The surface this antibody Fv covers is almost entirely helical: a hydrophobic patch of methionine and leucine side chains, bordered by asparagines and charged residues. It belongs to a signal transduction histidine kinase dimerisation/phosphoacceptor domain-containing protein. All structures and binding effects described here are computed, not measured.

Target sequence: MTSDNQTEQLNKLVHDARAPLNRISMNAELIKLVLENDMPKEKALDALDKIINNCQQCSESLQKITDSQ

Starting Fv: VH: EVQLLESGGGLVQPGGSLRLSCAASGLTEKVRAMTWVRQAPGKGLEWVSGIDGFTGDIYYADSVKGRFTISRDNSKNTLYLQMNSLRAEDTAVYYCAKRVFDKQIVTYWGQGTLVTVSS VL: DIQMTQSPSSLSASVGDRVTITCRSSQGIDLLLAWYQQKPEKAPQSLIYAADLLVSGVPSRFSGSGSGTDFTLTISNLQPEDFATYYCQQFDADPWTFGGGTKVEIK

H: and L: mark the binder's heavy and light chains, and residues without a prefix belong to the target. Numbering is sequential along each chain.

In the starting design, H:Phe101, L:Leu32 and L:Phe91 gather around Met26, while H:Ile105 and L:Tyr49 cover Leu33. CDR-H2 lies against His15, Arg18 and Ser25. Salt bridges join H:Arg32 to Glu29, H:Asp57 to Arg18, L:Asp52 to Lys43 and L:Asp92 to Arg23. Each candidate is built on the best design so far and compared with it.

Were the binder to take on H:Tyr59→Asn + H:Phe101→Leu + H:Lys103→Thr, the predicted result would be no real change in binding. The asparagine only grazes His15, the leucine keeps Glu29 but lets go of Met26, and H:103 remains peripheral. Elsewhere, the H:Arg32 salt bridge disappears while polar links to His15 and Lys50 form, so gains may offset losses. The starting design stays.

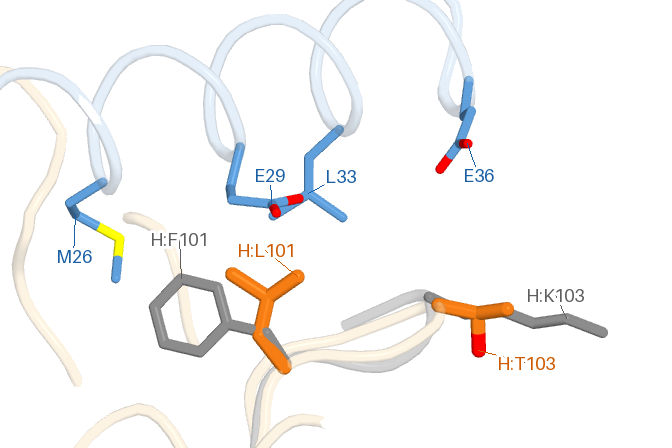
H:Phe101→Leu and H:Lys103→Thr, with old side chains in gray, new ones in orange, and target Met26, Glu29, Leu33 and Glu36 in blue. Throughout, dashed lines are the polar contacts of just the one model drawn; the description keeps to bonds found in a majority of the models.

The L:Leu31→Phe variant is predicted to keep the strength of the best design so far, and is set aside. Either side chain at this CDR-L1 position rests against Lys43. H:Phe101 picks up Leu30 and Leu33, but H:Arg32 loses its salt bridge to Glu29.

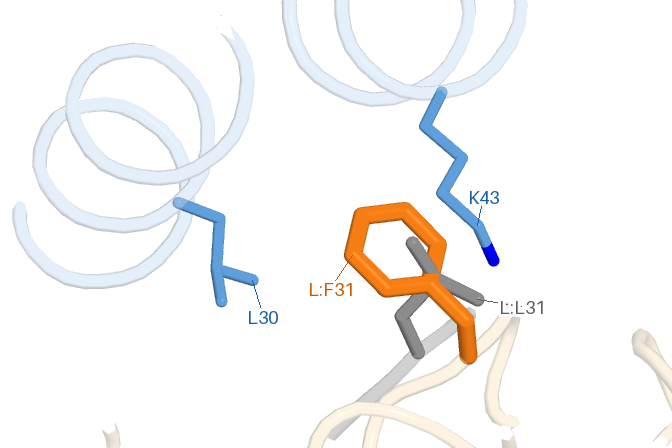
L:Leu31→Phe beside target Leu30 and Lys43.

For H:Tyr59→Lys, computed binding moves neither up nor down, so the tyrosine stays. Its ring lies against His15, which the lysine hardly reaches. A new hydrogen bond from its CDR-H2 neighbour H:Asp57 to that histidine may compensate.

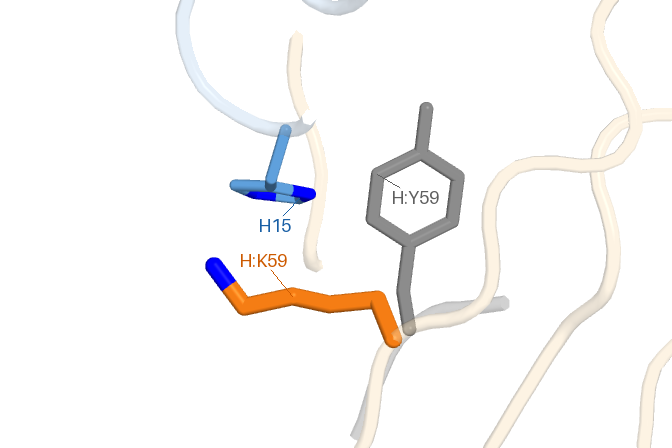
H:Tyr59→Lys beside target His15.

The predicted verdict on H:Asp57→Glu + L:Leu53→Phe + L:Trp96→Ile is unchanged binding. The glutamate retains the Arg18 salt bridge and adds a hydrogen bond to His15. The phenylalanine in CDR-L2 covers Lys43 as well as Met39, and neither residue at L:96 makes steady contact here. L:Asp30 also pairs with Lys50. The extra contacts bring no evident benefit, and the set is dropped.

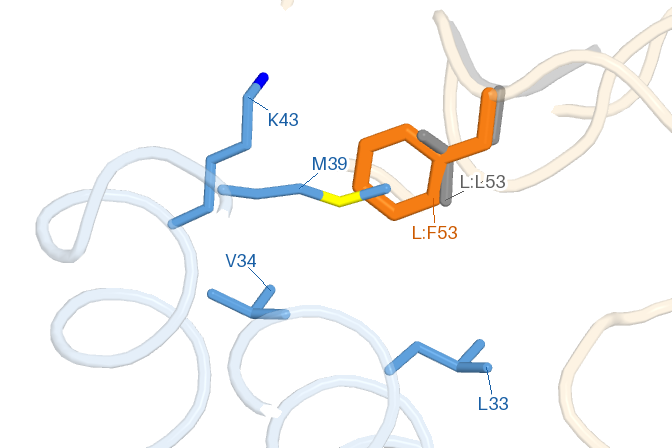
L:Leu53→Phe among target Leu33, Val34, Met39 and Lys43.

Were the binder to take on L:Asp30→Thr, the expected result would be an improvement in binding. The aspartate in CDR-L1 only skims Asn27, Ala47 and Lys50, whereas threonine hydrogen-bonds to Asn27 and sits against Lys50. Its hydroxyl and methyl groups probably suit a spot where an amide lies next to a lysine's long hydrocarbon stem. This substitution is carried forward.

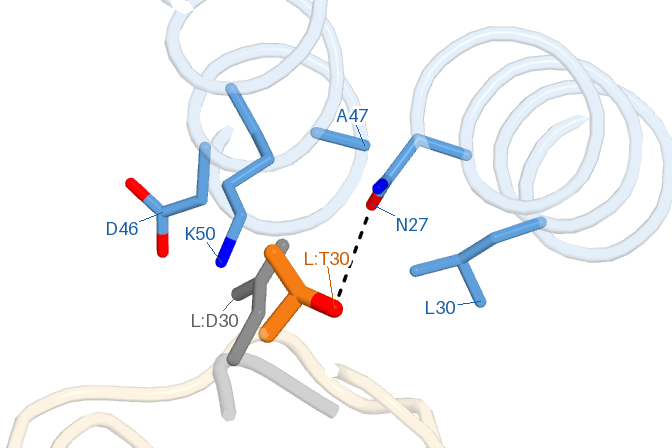
L:Asp30→Thr with target Asn27, Leu30, Asp46, Ala47 and Lys50.

With L:Asp94→Phe, the modelled interaction is about as strong as that of the best design so far. The aspartate in CDR-L3 has no stable partner on the target, and the ring merely brushes Asn22, apparently burying too little to matter. The candidate is not kept.

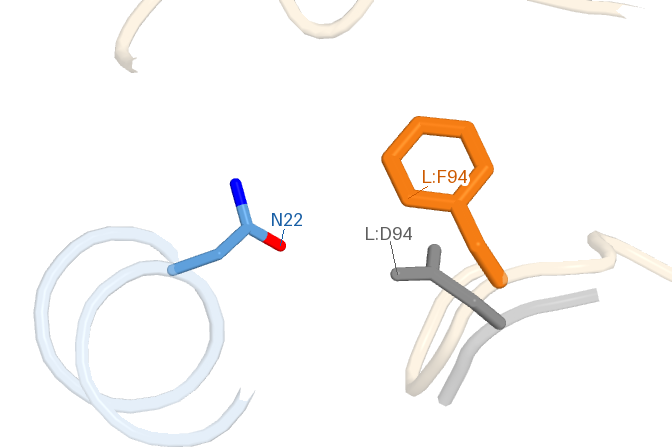
L:Asp94→Phe near target Asn22.

For L:Tyr49→Phe, predicted binding stays level. This framework position covers Leu33 with either ring, which suggests that the aromatic surface does the work and the hydroxyl is dispensable. L:Thr30 settles against Asn27 as well, but the design retains its tyrosine.

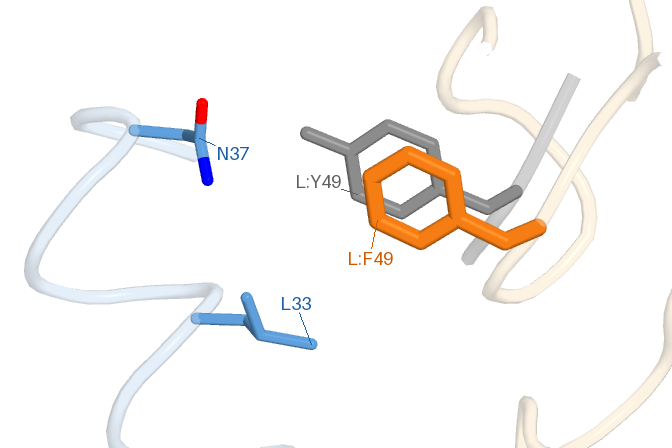
L:Tyr49→Phe beside target Leu33 and Asn37.

The computed verdict on H:Asp57→Val + L:Leu31→Ile + L:Asp52→Phe is unchanged binding. Valine still touches His15 and Arg18 but cannot make the hydrogen bond to His15 that the aspartate has in the current design. Isoleucine meets Leu30 and Lys43 just as leucine does. Phenylalanine trades the Lys43 salt bridge for nonpolar contact with Met39 and Lys43. New hydrogen bonds from H:Arg32 to Asn22 and from the L:Gly28 backbone to Lys50 may balance the polar losses. None of the three is adopted.

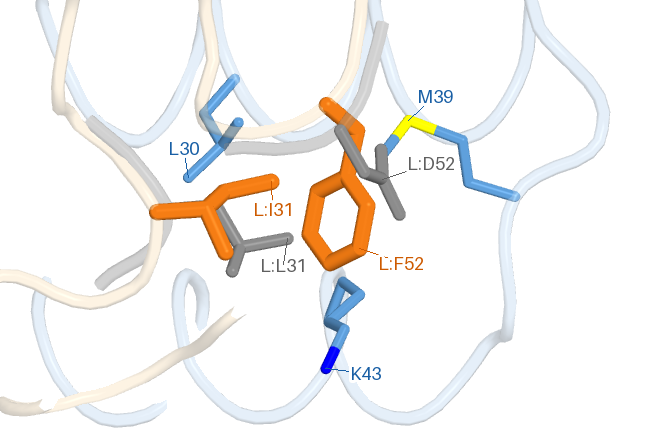
L:Leu31→Ile and L:Asp52→Phe with target Leu30, Met39 and Lys43.

Giving the binder L:Asp52→Glu would improve its predicted binding. Both acids at this CDR-L2 position form a salt bridge with Lys43, but glutamate also lies against Met39. The extra methylene seems to add packing without sacrificing the charge pair, a combination that the phenylalanine in the previous candidate cannot offer. It joins L:Thr30 in the best design so far.

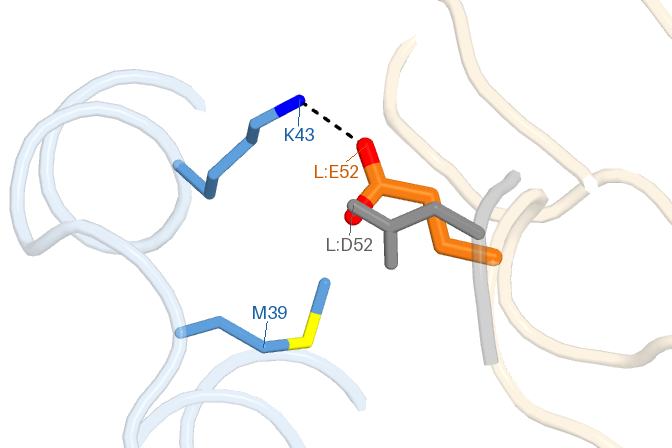
L:Asp52→Glu beside target Met39 and Lys43.

The interaction made by the L:Leu53→Gly variant is predicted to lose strength against the best design so far. Leucine here covers Asn37 and Met39, the latter in a target loop, and glycine has no side chain to replace it. Nearby L:Tyr49 also comes away from Leu33, although H:Arg32 gains contact with Met26. Lost packing is the likely cause, perhaps together with a more flexible CDR-L2. The leucine stays.

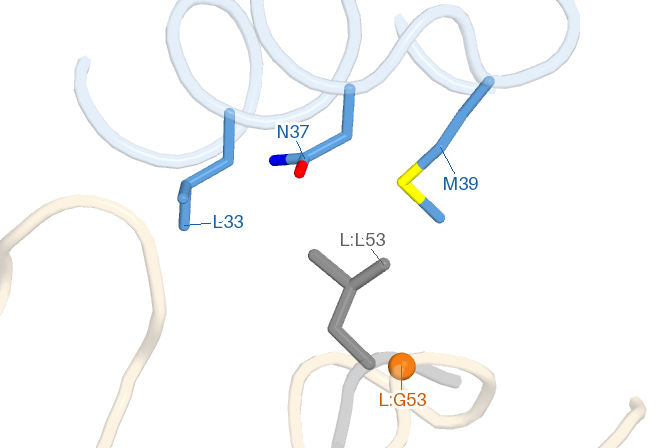
L:Leu53→Gly with target Leu33, Asn37 and Met39.

For H:Tyr59→Leu, modelled binding shows no clear shift, and the candidate is passed over. Leucine takes the ring's place against His15, and H:Thr55 gains contact with Arg18. Since lysine is also tolerated here, as is asparagine within a combination, the position does not appear to need an aromatic residue.

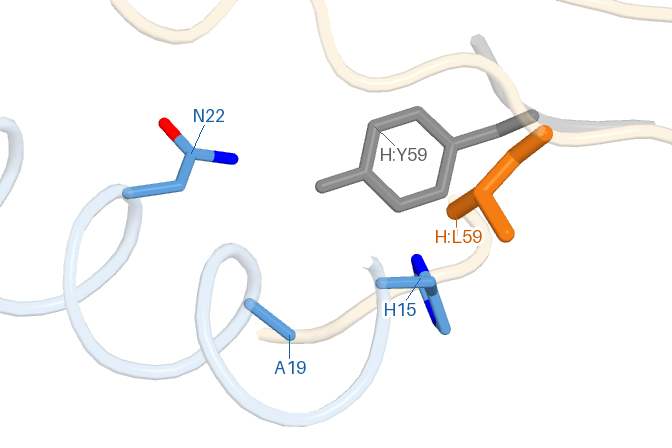
H:Tyr59→Leu near target His15, Ala19 and Asn22.

The verdict on H:Asp57→Glu alone is unchanged predicted binding. In the current design, the aspartate hydrogen-bonds to His15 and touches both His15 and Arg18, without its original salt bridge. Glutamate preserves those contacts and restores the bridge to Arg18. Charge pairs often return little more than the cost of shedding water, which may be the case here. The best design so far stands.

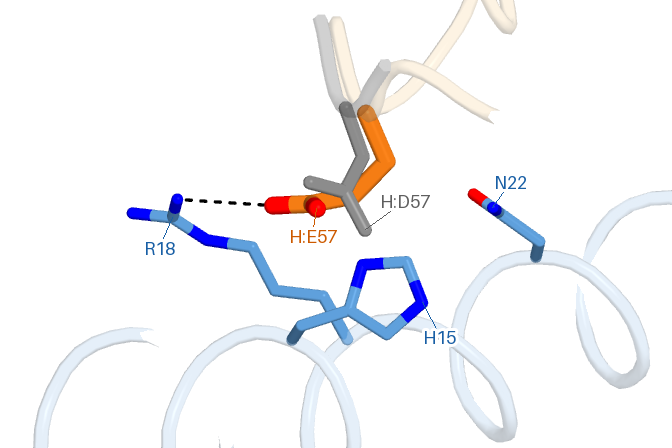
H:Asp57→Glu with target His15, Arg18 and Asn22.

Were the binder to take on H:Asp52→Ser + H:Asp57→Glu + L:Asp94→Phe, the computed result would be stronger binding. Serine in CDR-H2 keeps the hydrogen bond to Asn22 with less packing and no charge. The glutamate again links His15 and Arg18, while the phenylalanine swaps faint contact with Ala19 and Arg23 for faint contact with Asn22. Elsewhere, L:Asp92 gains packing and a salt bridge with Arg23, the L:Gly28 backbone hydrogen-bonds to Lys50, and H:Arg32 loses its hydrogen bond to Ser25.

The glutamate and phenylalanine are each neutral alone in earlier candidates, but the serine is never isolated, so its effect cannot be separated from that of the combination. All three are carried forward.

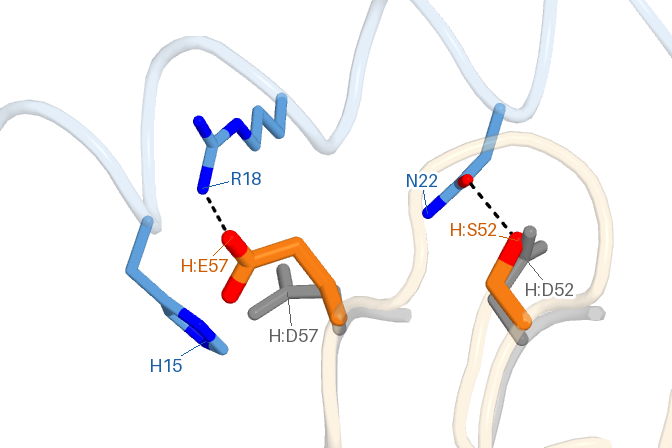
H:Asp57→Glu and H:Asp52→Ser with target His15, Arg18 and Asn22.

The L:Ile29→Thr variant is expected to match the best design so far in strength, and is not taken up. Both side chains at this CDR-L1 position make only glancing contact with Lys50, so the target probably sees little difference.

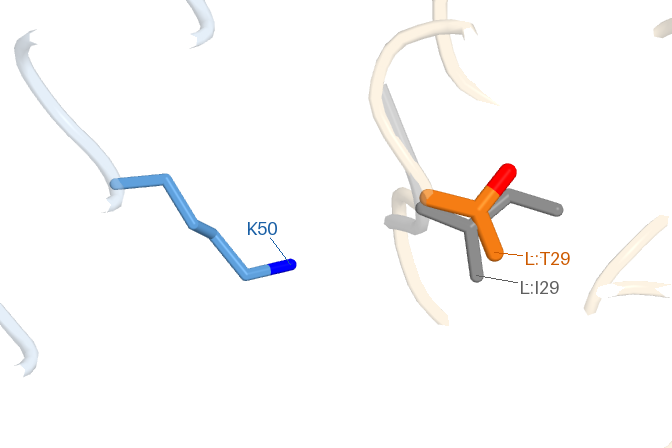
L:Ile29→Thr near target Lys50.

For L:Leu31→Ile, predicted binding holds steady. Both isomers lie against Leu30 and Lys43, in keeping with a position that accepts several hydrophobic shapes. L:Thr30 loses its hydrogen bond to Asn27 at no evident cost, so that bond alone may not explain the threonine's advantage. Leucine is retained.

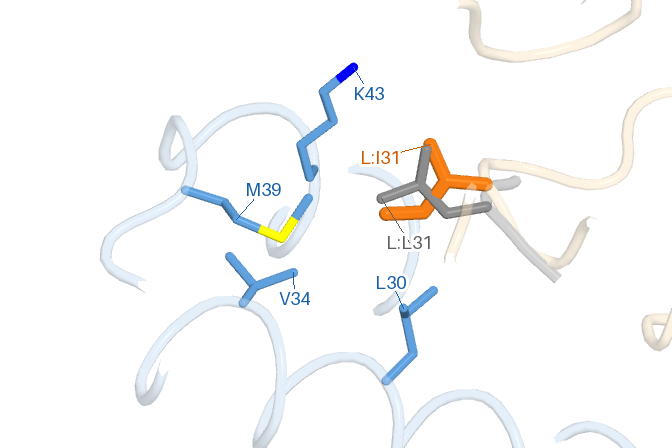
L:Leu31→Ile among target Leu30, Val34, Met39 and Lys43.

The modelled verdict on H:Met34→Glu + H:Phe101→Arg + L:Asp92→Glu is much the same binding, and the set is left out. Neither residue at H:34 engages the target. In CDR-H3, arginine gives up the ring's contact with Met26, reaches Leu33 and forms salt bridges with Glu29 and Glu36, but it also brings a positive charge close to Lys32. The glutamate at L:92 holds Lys50 and loses Arg23. These exchanges may roughly cancel.

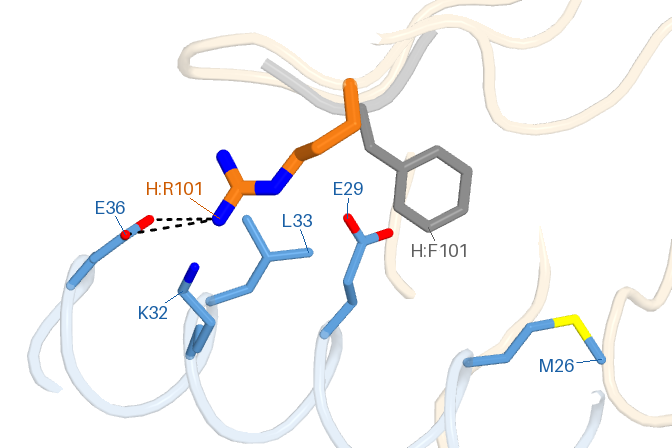
H:Phe101→Arg with target Met26, Glu29, Lys32, Leu33 and Glu36.

The best design overall carries H:Asp52→Ser + H:Asp57→Glu + L:Asp30→Thr + L:Asp52→Glu + L:Asp94→Phe. Its predicted binding is far better than that of the starting Fv, and its interface is modelled with confidence.

Final Fv: VH: EVQLLESGGGLVQPGGSLRLSCAASGLTEKVRAMTWVRQAPGKGLEWVSGISGFTGEIYYADSVKGRFTISRDNSKNTLYLQMNSLRAEDTAVYYCAKRVFDKQIVTYWGQGTLVTVSS VL: DIQMTQSPSSLSASVGDRVTITCRSSQGITLLLAWYQQKPEKAPQSLIYAAELLVSGVPSRFSGSGSGTDFTLTISNLQPEDFATYYCQQFDAFPWTFGGGTKVEIK

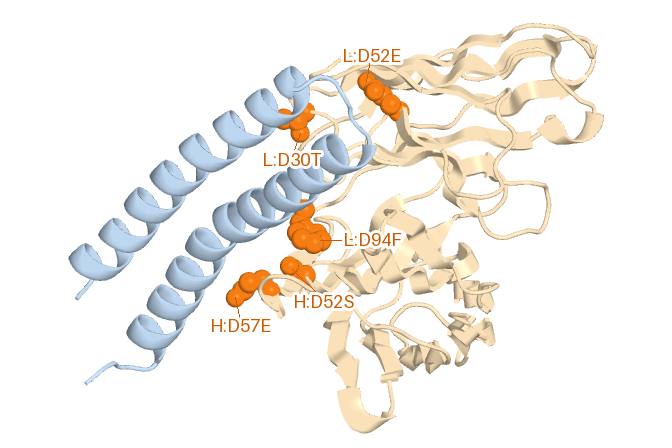
The whole final complex, with the target in pale blue, the binder in pale orange and the side chains that differ from the start as orange spheres.

Against this target, the predictions favor a hydrophobic centre with well-fitted polar residues around it. H:Phe54, H:Phe101, L:Leu32, L:Phe91 and L:Trp96 surround Met26, the leucines at L:31 and L:32 cover Leu30, and H:Ile105 and L:Tyr49 cover Leu33. The clearest preferences lie in the light chain: a small, neutral hydrogen-bonding residue at L:30 for Asn27 and Lys50, an acid at L:52 long enough to touch Met39 while pairing with Lys43, and a substantial hydrophobic side chain at L:53.

Toward His15, Arg18 and Asn22, the predictions favor serine at H:52, glutamate at H:57 and phenylalanine at L:94 as a group. H:Arg32 supplies the countercharge for Glu29, and L:Asp92 does the same for Arg23 and Lys50. H:59 tolerates varied side chains, and L:31 accepts different hydrophobic ones. Avoid stripping away the side chain at L:53, and do not count on a larger ring or an extra salt bridge alone, since both repeatedly leave predicted binding about where it is.